Interviewer: The target is an ABC transporter ATP-binding protein from Enterococcus, or possibly one domain of it, and the binder is a 90-residue minibinder.

Target sequence: MERNQVVSILKNNGYLEIDNQAKTVKITQKYKEAVYEKLDSNHVAIFTENSVSIIPKDPLRAFSGVNKVVYTWKGYDLYLNSTNANKAAAGIGIAGVLAAFIPDPIVSKALAAALGIASGLIAYNNAAGRGVIIAYIGLPTSSSLPHWITSQ

Starting binder: SEKEKMKEIAQELKDKFIEKLKEGDEEGAEEVVEKMIELLKSKDGREAMKEAHEEIIDYVFENFDEEENEEQVEIFRSFSLRLFKKQGLQ

A model of the two together, with the target as the first chain:
Amino acid sequence: MERNQVVSILKNNGYLEIDNQAKTVKITQKYKEAVYEKLDSNHVAIFTENSVSIIPKDPLRAFSGVNKVVYTWKGYDLYLNSTNANKAAAGIGIAGVLAAFIPDPIVSKALAAALGIASGLIAYNNAAGRGVIIAYIGLPTSSSLPHWITSQ
Amino acid sequence: SEKEKMKEIAQELKDKFIEKLKEGDEEGAEEVVEKMIELLKSKDGREAMKEAHEEIIDYVFENFDEEENEEQVEIFRSFSLRLFKKQGLQ
Repeated sequence: MERNQVVSILKNNGYLEIDNQAKTVKITQKYKEAVYEKLDSNHVAIFTENSVSIIPKDPLRAFSGVNKVVYTWKGYDLYLNSTNANKAAAGIGIAGVLAAFIPDPIVSKALAAALGIASGLIAYNNAAGRGVIIAYIGLPTSSSLPHWITSQ
Repeated sequence: SEKEKMKEIAQELKDKFIEKLKEGDEEGAEEVVEKMIELLKSKDGREAMKEAHEEIIDYVFENFDEEENEEQVEIFRSFSLRLFKKQGLQ
């Protein structure tokens, strides 16, 4: 059984494939197509088996850190670059940013809302301006549980 | 070294927390978590506690079932969230 509600929603909507015996998570072609459909001409999407990053084509327009999500059988790690971490810490909604690499709008909006309640933790961990990583785990009957935050 | 000392302390706290969790001893687990929070006050302690906390998570995911071990899972969830909330205010 996958142990994270967000990961389960994405699986049920065809965006993730989960092998509970091997404890692996794979991003599907449907996920990739949804990301490419929204991708603007100034960015590239980089996929691994279980992660996606959105990176500007022009390195002079890059901010410190990356915007990325890594899915695991236990949950997920959310990377916010320095600019998006600052927005989240200030209570500025970033659901649109998350929607660029998380294709389910219910999931992306819920994650953006949850980040607002952690604004002090995000501000603290982004003090050097390198972005943050928020690690989430979850149990099948509950929302994702953040368990660690650090600088990128 | 201070770094090795903090790693040893964090590993001992991890072992104690797991013992209290297996026993369903919420008060004992709380006492261990308060000591873990003290380690978050330094860079070396925070790094050591990150590793130890990830090992606790691995233990919980490998050994507890939410339906059969509801009490242990709720103790873990409560204290993991409390430890998380202390990572920005130290």

Where do they meet?

Designer: The site centres on the target's strand residues I137 and L145 to I149, flanked by helix residues such as L121 and N125 and loop residues such as R3, W73, K74 and L139. The binder mainly uses helices 3 and 4. All structures and effects here are computed predictions and may not reflect real binding.

Interviewer: Good or bad for binding: F61I with F84M?

Designer: Bad, by the prediction. In helix 3, isoleucine 61 trades the target's I137 for P140. In helix 4, methionine 84 loses the ring's contacts with the target's W148 and I149. Either loss of nonpolar coverage could matter. The starting design remains the template, meaning the best design so far.

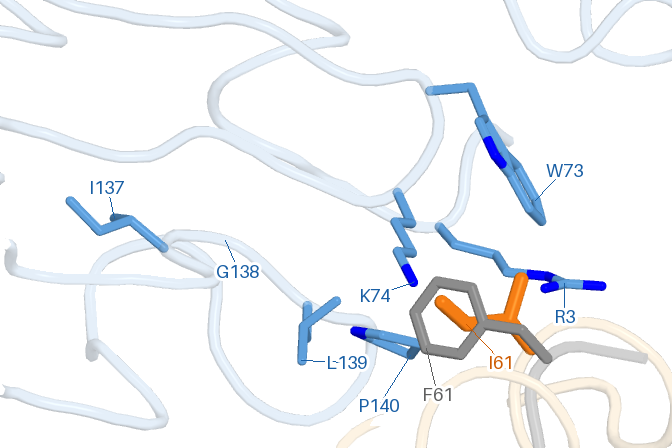
F61I beside target R3, W73, K74 and I137, with the old side chain gray, the new one orange and target residues blue. Throughout, dashed lines are the polar contacts of just the one model drawn; the text goes by what most predictions agree on, which may be fewer bonds.

Interviewer: With F61Y and F76E, would the complex be more or less stable?

Designer: Much less stable, as modelled, with no reliable placement. Both phenylalanines originally lie against the target's I137. A hydroxyl and especially a charge may suit that greasy surface poorly, but their effects can't be separated.

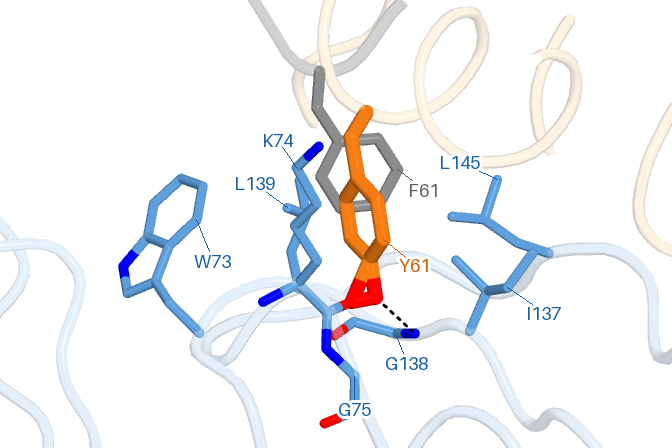
F61Y near target W73, K74, I137 and L139.

Interviewer: Should I expect H53F, E66D and R77A to boost binding?

Designer: No, expect a steep decline. In the template, H53 rests on the target's H147 and W148, loop residue E66 hydrogen-bonds to T141, and R77 covers L139 and L145 while bonding to S142. The variant's placement is uncertain, so I can't say which disruption matters.

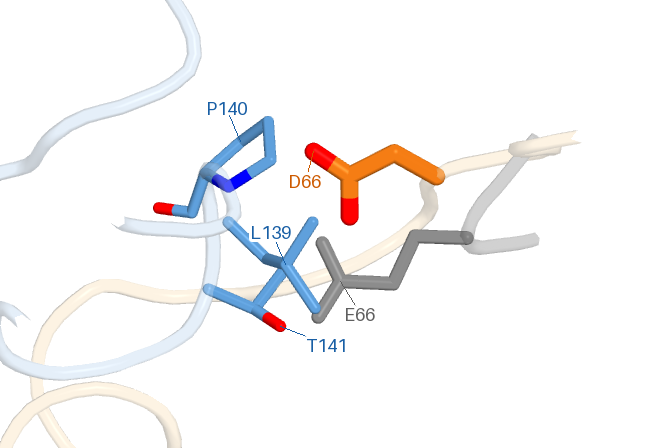
E66D overlaid on the template's pose, near target L139, P140 and T141.

Interviewer: Does E66I alone weaken binding?

Designer: Yes, it is predicted to, greatly, and no dependable arrangement emerges. Glutamate sits against the target's P140 and T141. A branched, nonpolar side chain may be a poor fit for this binder loop.

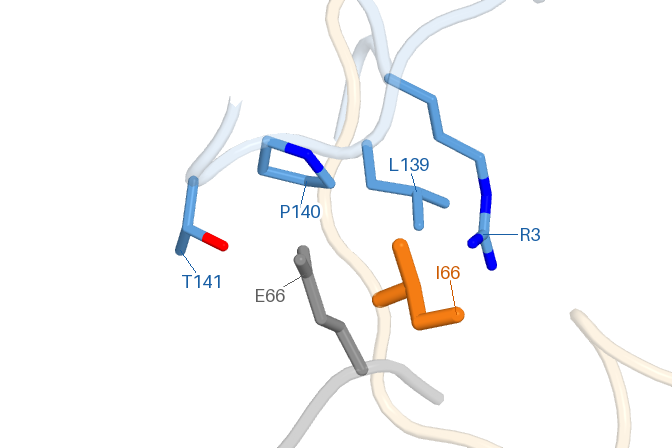
E66I overlaid on the template's pose, near target L139, P140 and T141.

Interviewer: Are K50A, F61Y and F84L good or bad together?

Designer: Very bad in the prediction, which leaves the docking unresolved. The binder's K50 and F84 both touch the target's W148, so shrinking them plausibly uncovers that ring. F61Y may also contribute.

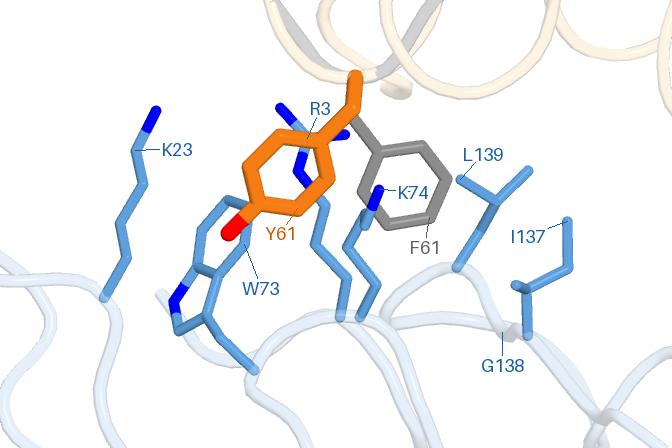
F61Y overlaid on the template's pose, near target R3, W73, K74 and I137.

Interviewer: Would Q87M make the complex more or less stable?

Designer: It is modelled as about equally stable, so the template keeps glutamine. This loop residue loses its hydrogen bonds to the backbone of the target's H147 and I149, but methionine still touches W148 and I149. Nonpolar contact may make up the difference.

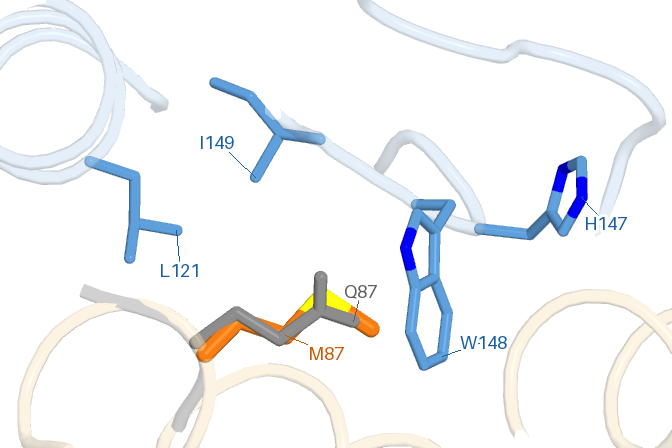
Q87M beside target H147, W148 and I149.

Interviewer: Should I expect a boost from E62Q with F84M?

Designer: No, expect a decline. Glutamine removes the charge behind helix 3's salt bridge to the target's K23, and methionine replaces a ring nestled among L121 and P146 to I149. The variant's position is too uncertain to trust its contacts.

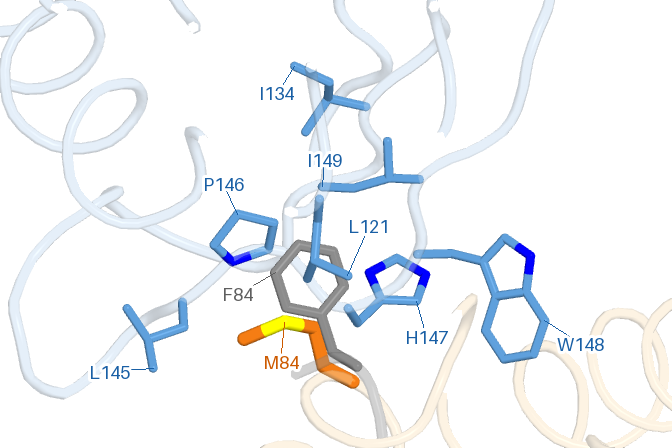
F84M near target L121 and P146 to I149.

Interviewer: Does E66Q with R77Y weaken binding?

Designer: No, predicted binding strengthens, and this becomes the template. Q66 stays against the target's P140 without the T141 hydrogen bond. Y77 gives up arginine's bond to S142 but adds I137 to its contacts with L139 and L145. An aromatic ring plausibly suits that hydrophobic patch, though neither mutation can take sole credit.

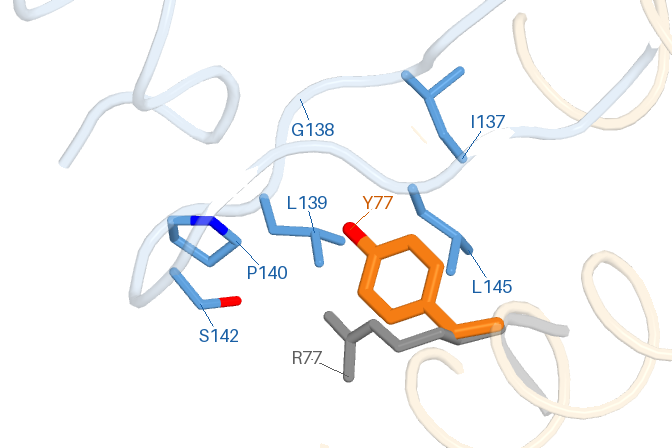
R77Y beside target I137, L139, S142 and L145.

Interviewer: Good or bad: F84M by itself?

Designer: Very bad, according to the model. Methionine keeps the target's P146 to I149 but loses A118 and L121. Phenylalanine's broad ring seems to bridge the target's strand and helix in a way a slender chain cannot.

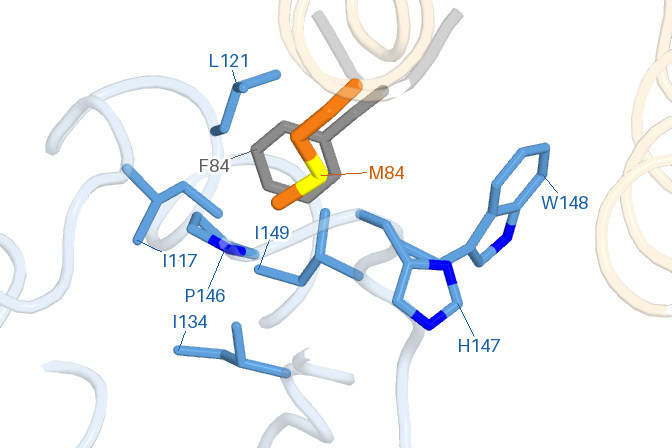
F84M among target L121, I134 and P146 to I149.

Interviewer: With K16E, D44E and K85L, is the complex more or less stable?

Designer: More stable in the prediction, so all three enter the template. Position 16 in helix 1 and position 44 in helix 3 make no lasting target contact, and position 85 in helix 4 only grazes the target's L121 either way. The binder shifts: H53 and E54 gain hydrogen bonds to the target's H147, while R46 loses its bonds to N125 and I149. The mutated residues' own contacts don't explain the gain.

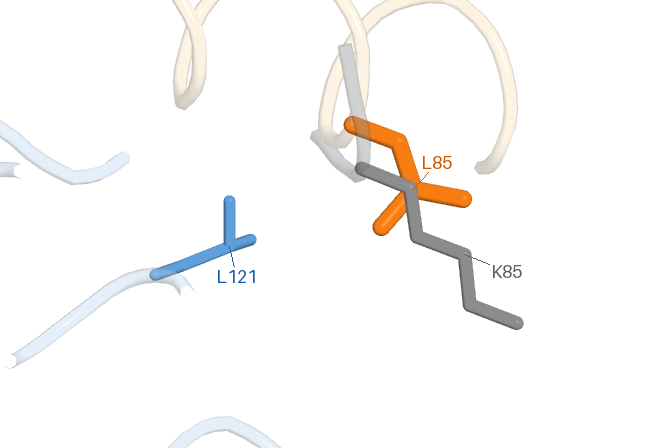
K85L near target L121.

Interviewer: Should K50E, H53F and L89E boost binding?

Designer: No, expect a large decline. The binder shifts again. E50 still touches the target's W148, but F53 cannot make histidine's hydrogen bond to the H147 backbone and hardly reaches either residue. E89, near the binder's tail, loses leucine's hold on the target's L121 and Y124. Several losses could contribute.

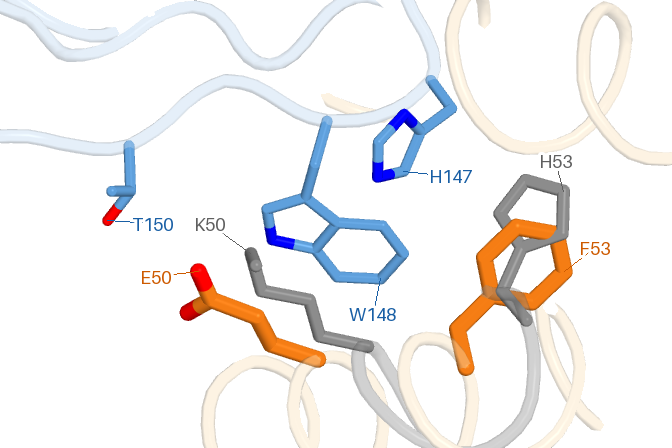
H53F and K50E beside target H147 and W148.

Interviewer: Does L89I weaken binding?

Designer: Yes, sharply, as computed. Isoleucine loses the contacts with the target's L121 and Y124, and the binder's H53 and E54 lose their bonds to H147, although R46 regains its own. Since the isomers are similarly greasy, shape probably matters here.

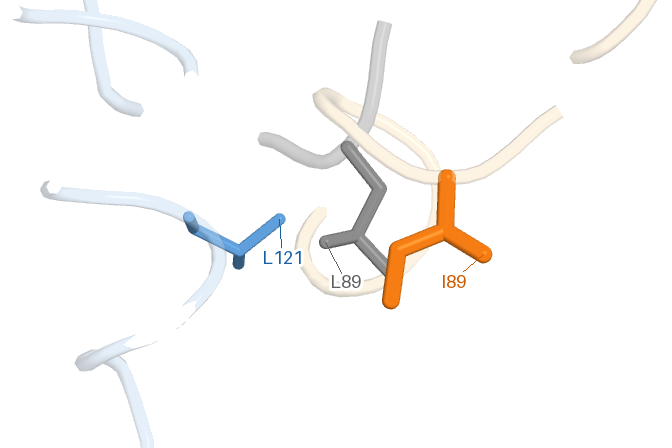
L89I near target L121, with the old binder overlaid on the new pose.

Interviewer: Good or bad: E54D, F64Y and L85A?

Designer: Predicted to be very bad. In helix 3, E54 touches the target's I137 and hydrogen-bonds to H147, while the shorter aspartate only skims H147. Loop residue Y64 brushes the target's M1, and position 85 stays marginal. Lost reach is a plausible cause, but it isn't isolated.

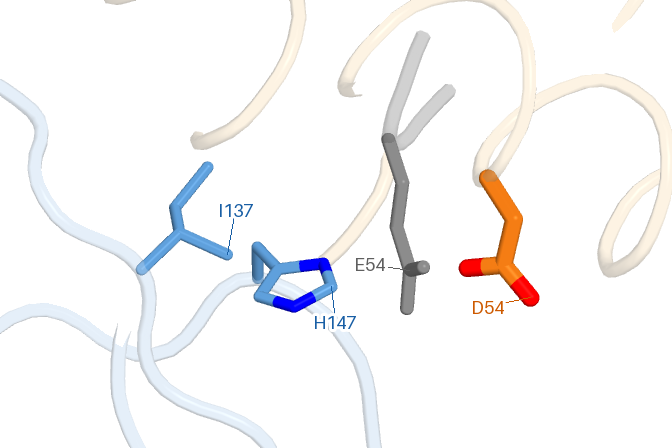
E54D near target I137 and H147.

Interviewer: Would K50M make the complex more or less stable?

Designer: Far less stable, the model suggests, with no trustworthy placement. Lysine lies against the target's W148, which methionine might seem able to do too. Its positive charge may favor the aromatic ring, though the contacts can't confirm that.

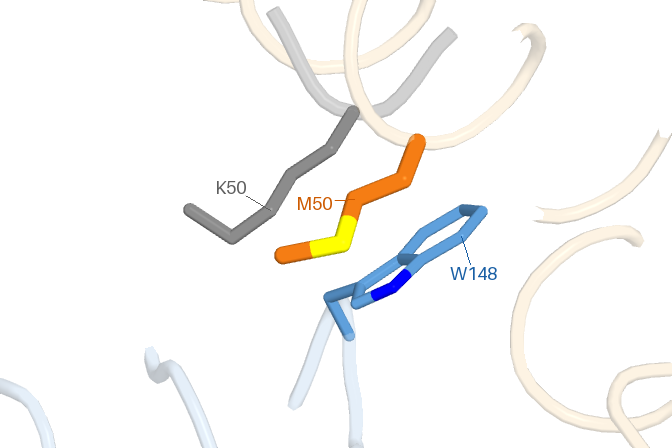
K50M near target W148.

Interviewer: Should I expect E54D, Y77K and L89Q to boost binding?

Designer: No, expect a decline. D54 loses the hydrogen bond to the target's H147, K77 keeps L139 but loses T141 and L145, and Q89 merely brushes Y124. Each mutation thins the interface, so the blame can't be assigned.

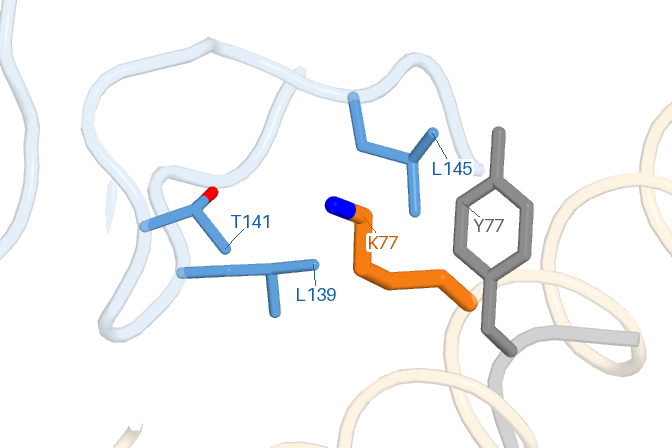
Y77K near target L139, T141 and L145.

Interviewer: Does F61W with Q90V weaken binding?

Designer: Yes, the predicted loss is large. Tryptophan keeps the target's R3, L139 and P140 and adds a hydrogen bond to the G138 backbone, while terminal position 90 only grazes Y124 either way. However, the binder's H53, G88 and L89 lose contacts. The larger ring may unsettle the fit elsewhere.

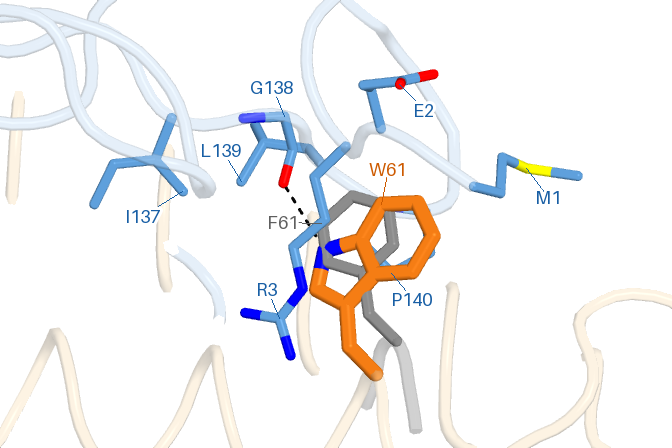
F61W beside target R3, G138, L139 and P140.

Interviewer: Good or bad for binding: L85K?

Designer: Good, by the prediction, and this return to lysine joins the template. Where leucine only grazes the target's L121, lysine lies against M1. The binder shifts, bringing F61 back onto the target's W73, K74 and I137, while H53 and E54 lose their bonds to H147. This suggests the earlier gain owes more to K16E and D44E than to leucine.

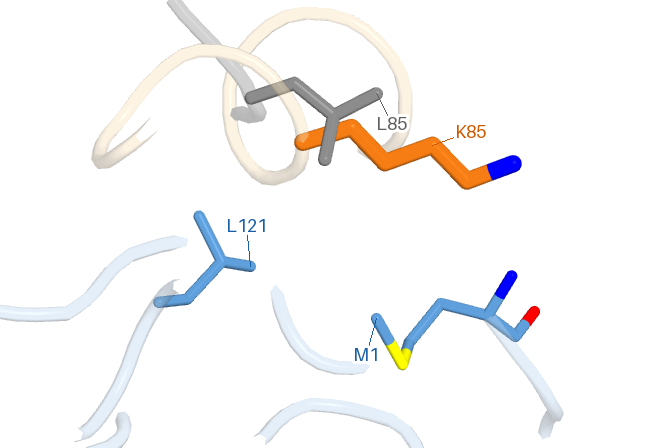
L85K near target M1 and L121.

Interviewer: Would K86F make the complex more or less stable?

Designer: Much less stable, as modelled. Neither side chain at this helix 4 position makes lasting contact with the target, so the contacts offer no explanation.

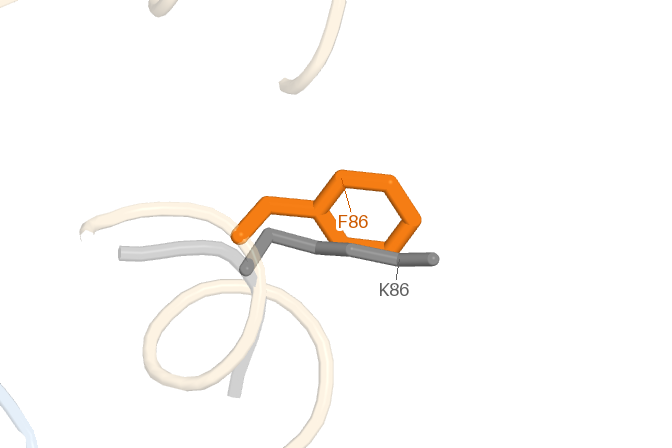
K86F, with no target residue close enough to be drawn.

Interviewer: Which design comes out best overall?

Designer: The template carrying K16E, D44E, E66Q and R77Y. Its predicted binding is far better than the start's, and its interface is modelled with confidence.

Its sequence: SEKEKMKEIAQELKDEFIEKLKEGDEEGAEEVVEKMIELLKSKEGREAMKEAHEEIIDYVFENFDQEENEEQVEIFYSFSLRLFKKQGLQ

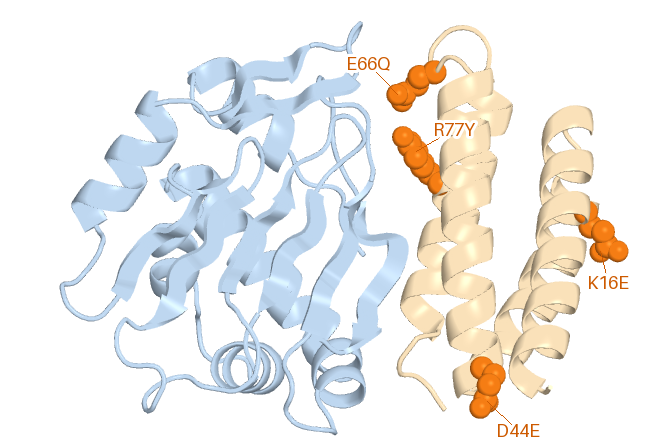
The final complex, with the target pale blue, the binder pale orange and side chains that differ from the start as orange spheres.

Interviewer: What does this target want from a binder?

Designer: The predictions favor aromatic coverage of its hydrophobic surface. The clearest case is the binder's F84, spanning the target's L121, I134 and P146 to I149. The binder's F61 covers W73, K74, I137 and L139, F76 meets I137, and Y77 and L81 meet L145. The binder's L40, K50 and H53 surround the target's W148, with lysine preferred over methionine at 50.

Polar groups complete the modelled interface. The binder's R46 and Q87 hydrogen-bond to the target's N125 and I149 backbone, although methionine is tolerated at 87. The binder's D58 pairs with the target's K74, and its E74 with the target's R3. The predictions also favor glutamine at 66 alongside Y77, lysine at 85, and glutamates at 16 and 44 as a pair.

They argue against methionine at 50 or 84, isoleucine at 66 or 89, and phenylalanine at 86. Replacing H53, E54, F61 or F76 also fares poorly, but only ever in company with other mutations, so those warnings are less certain.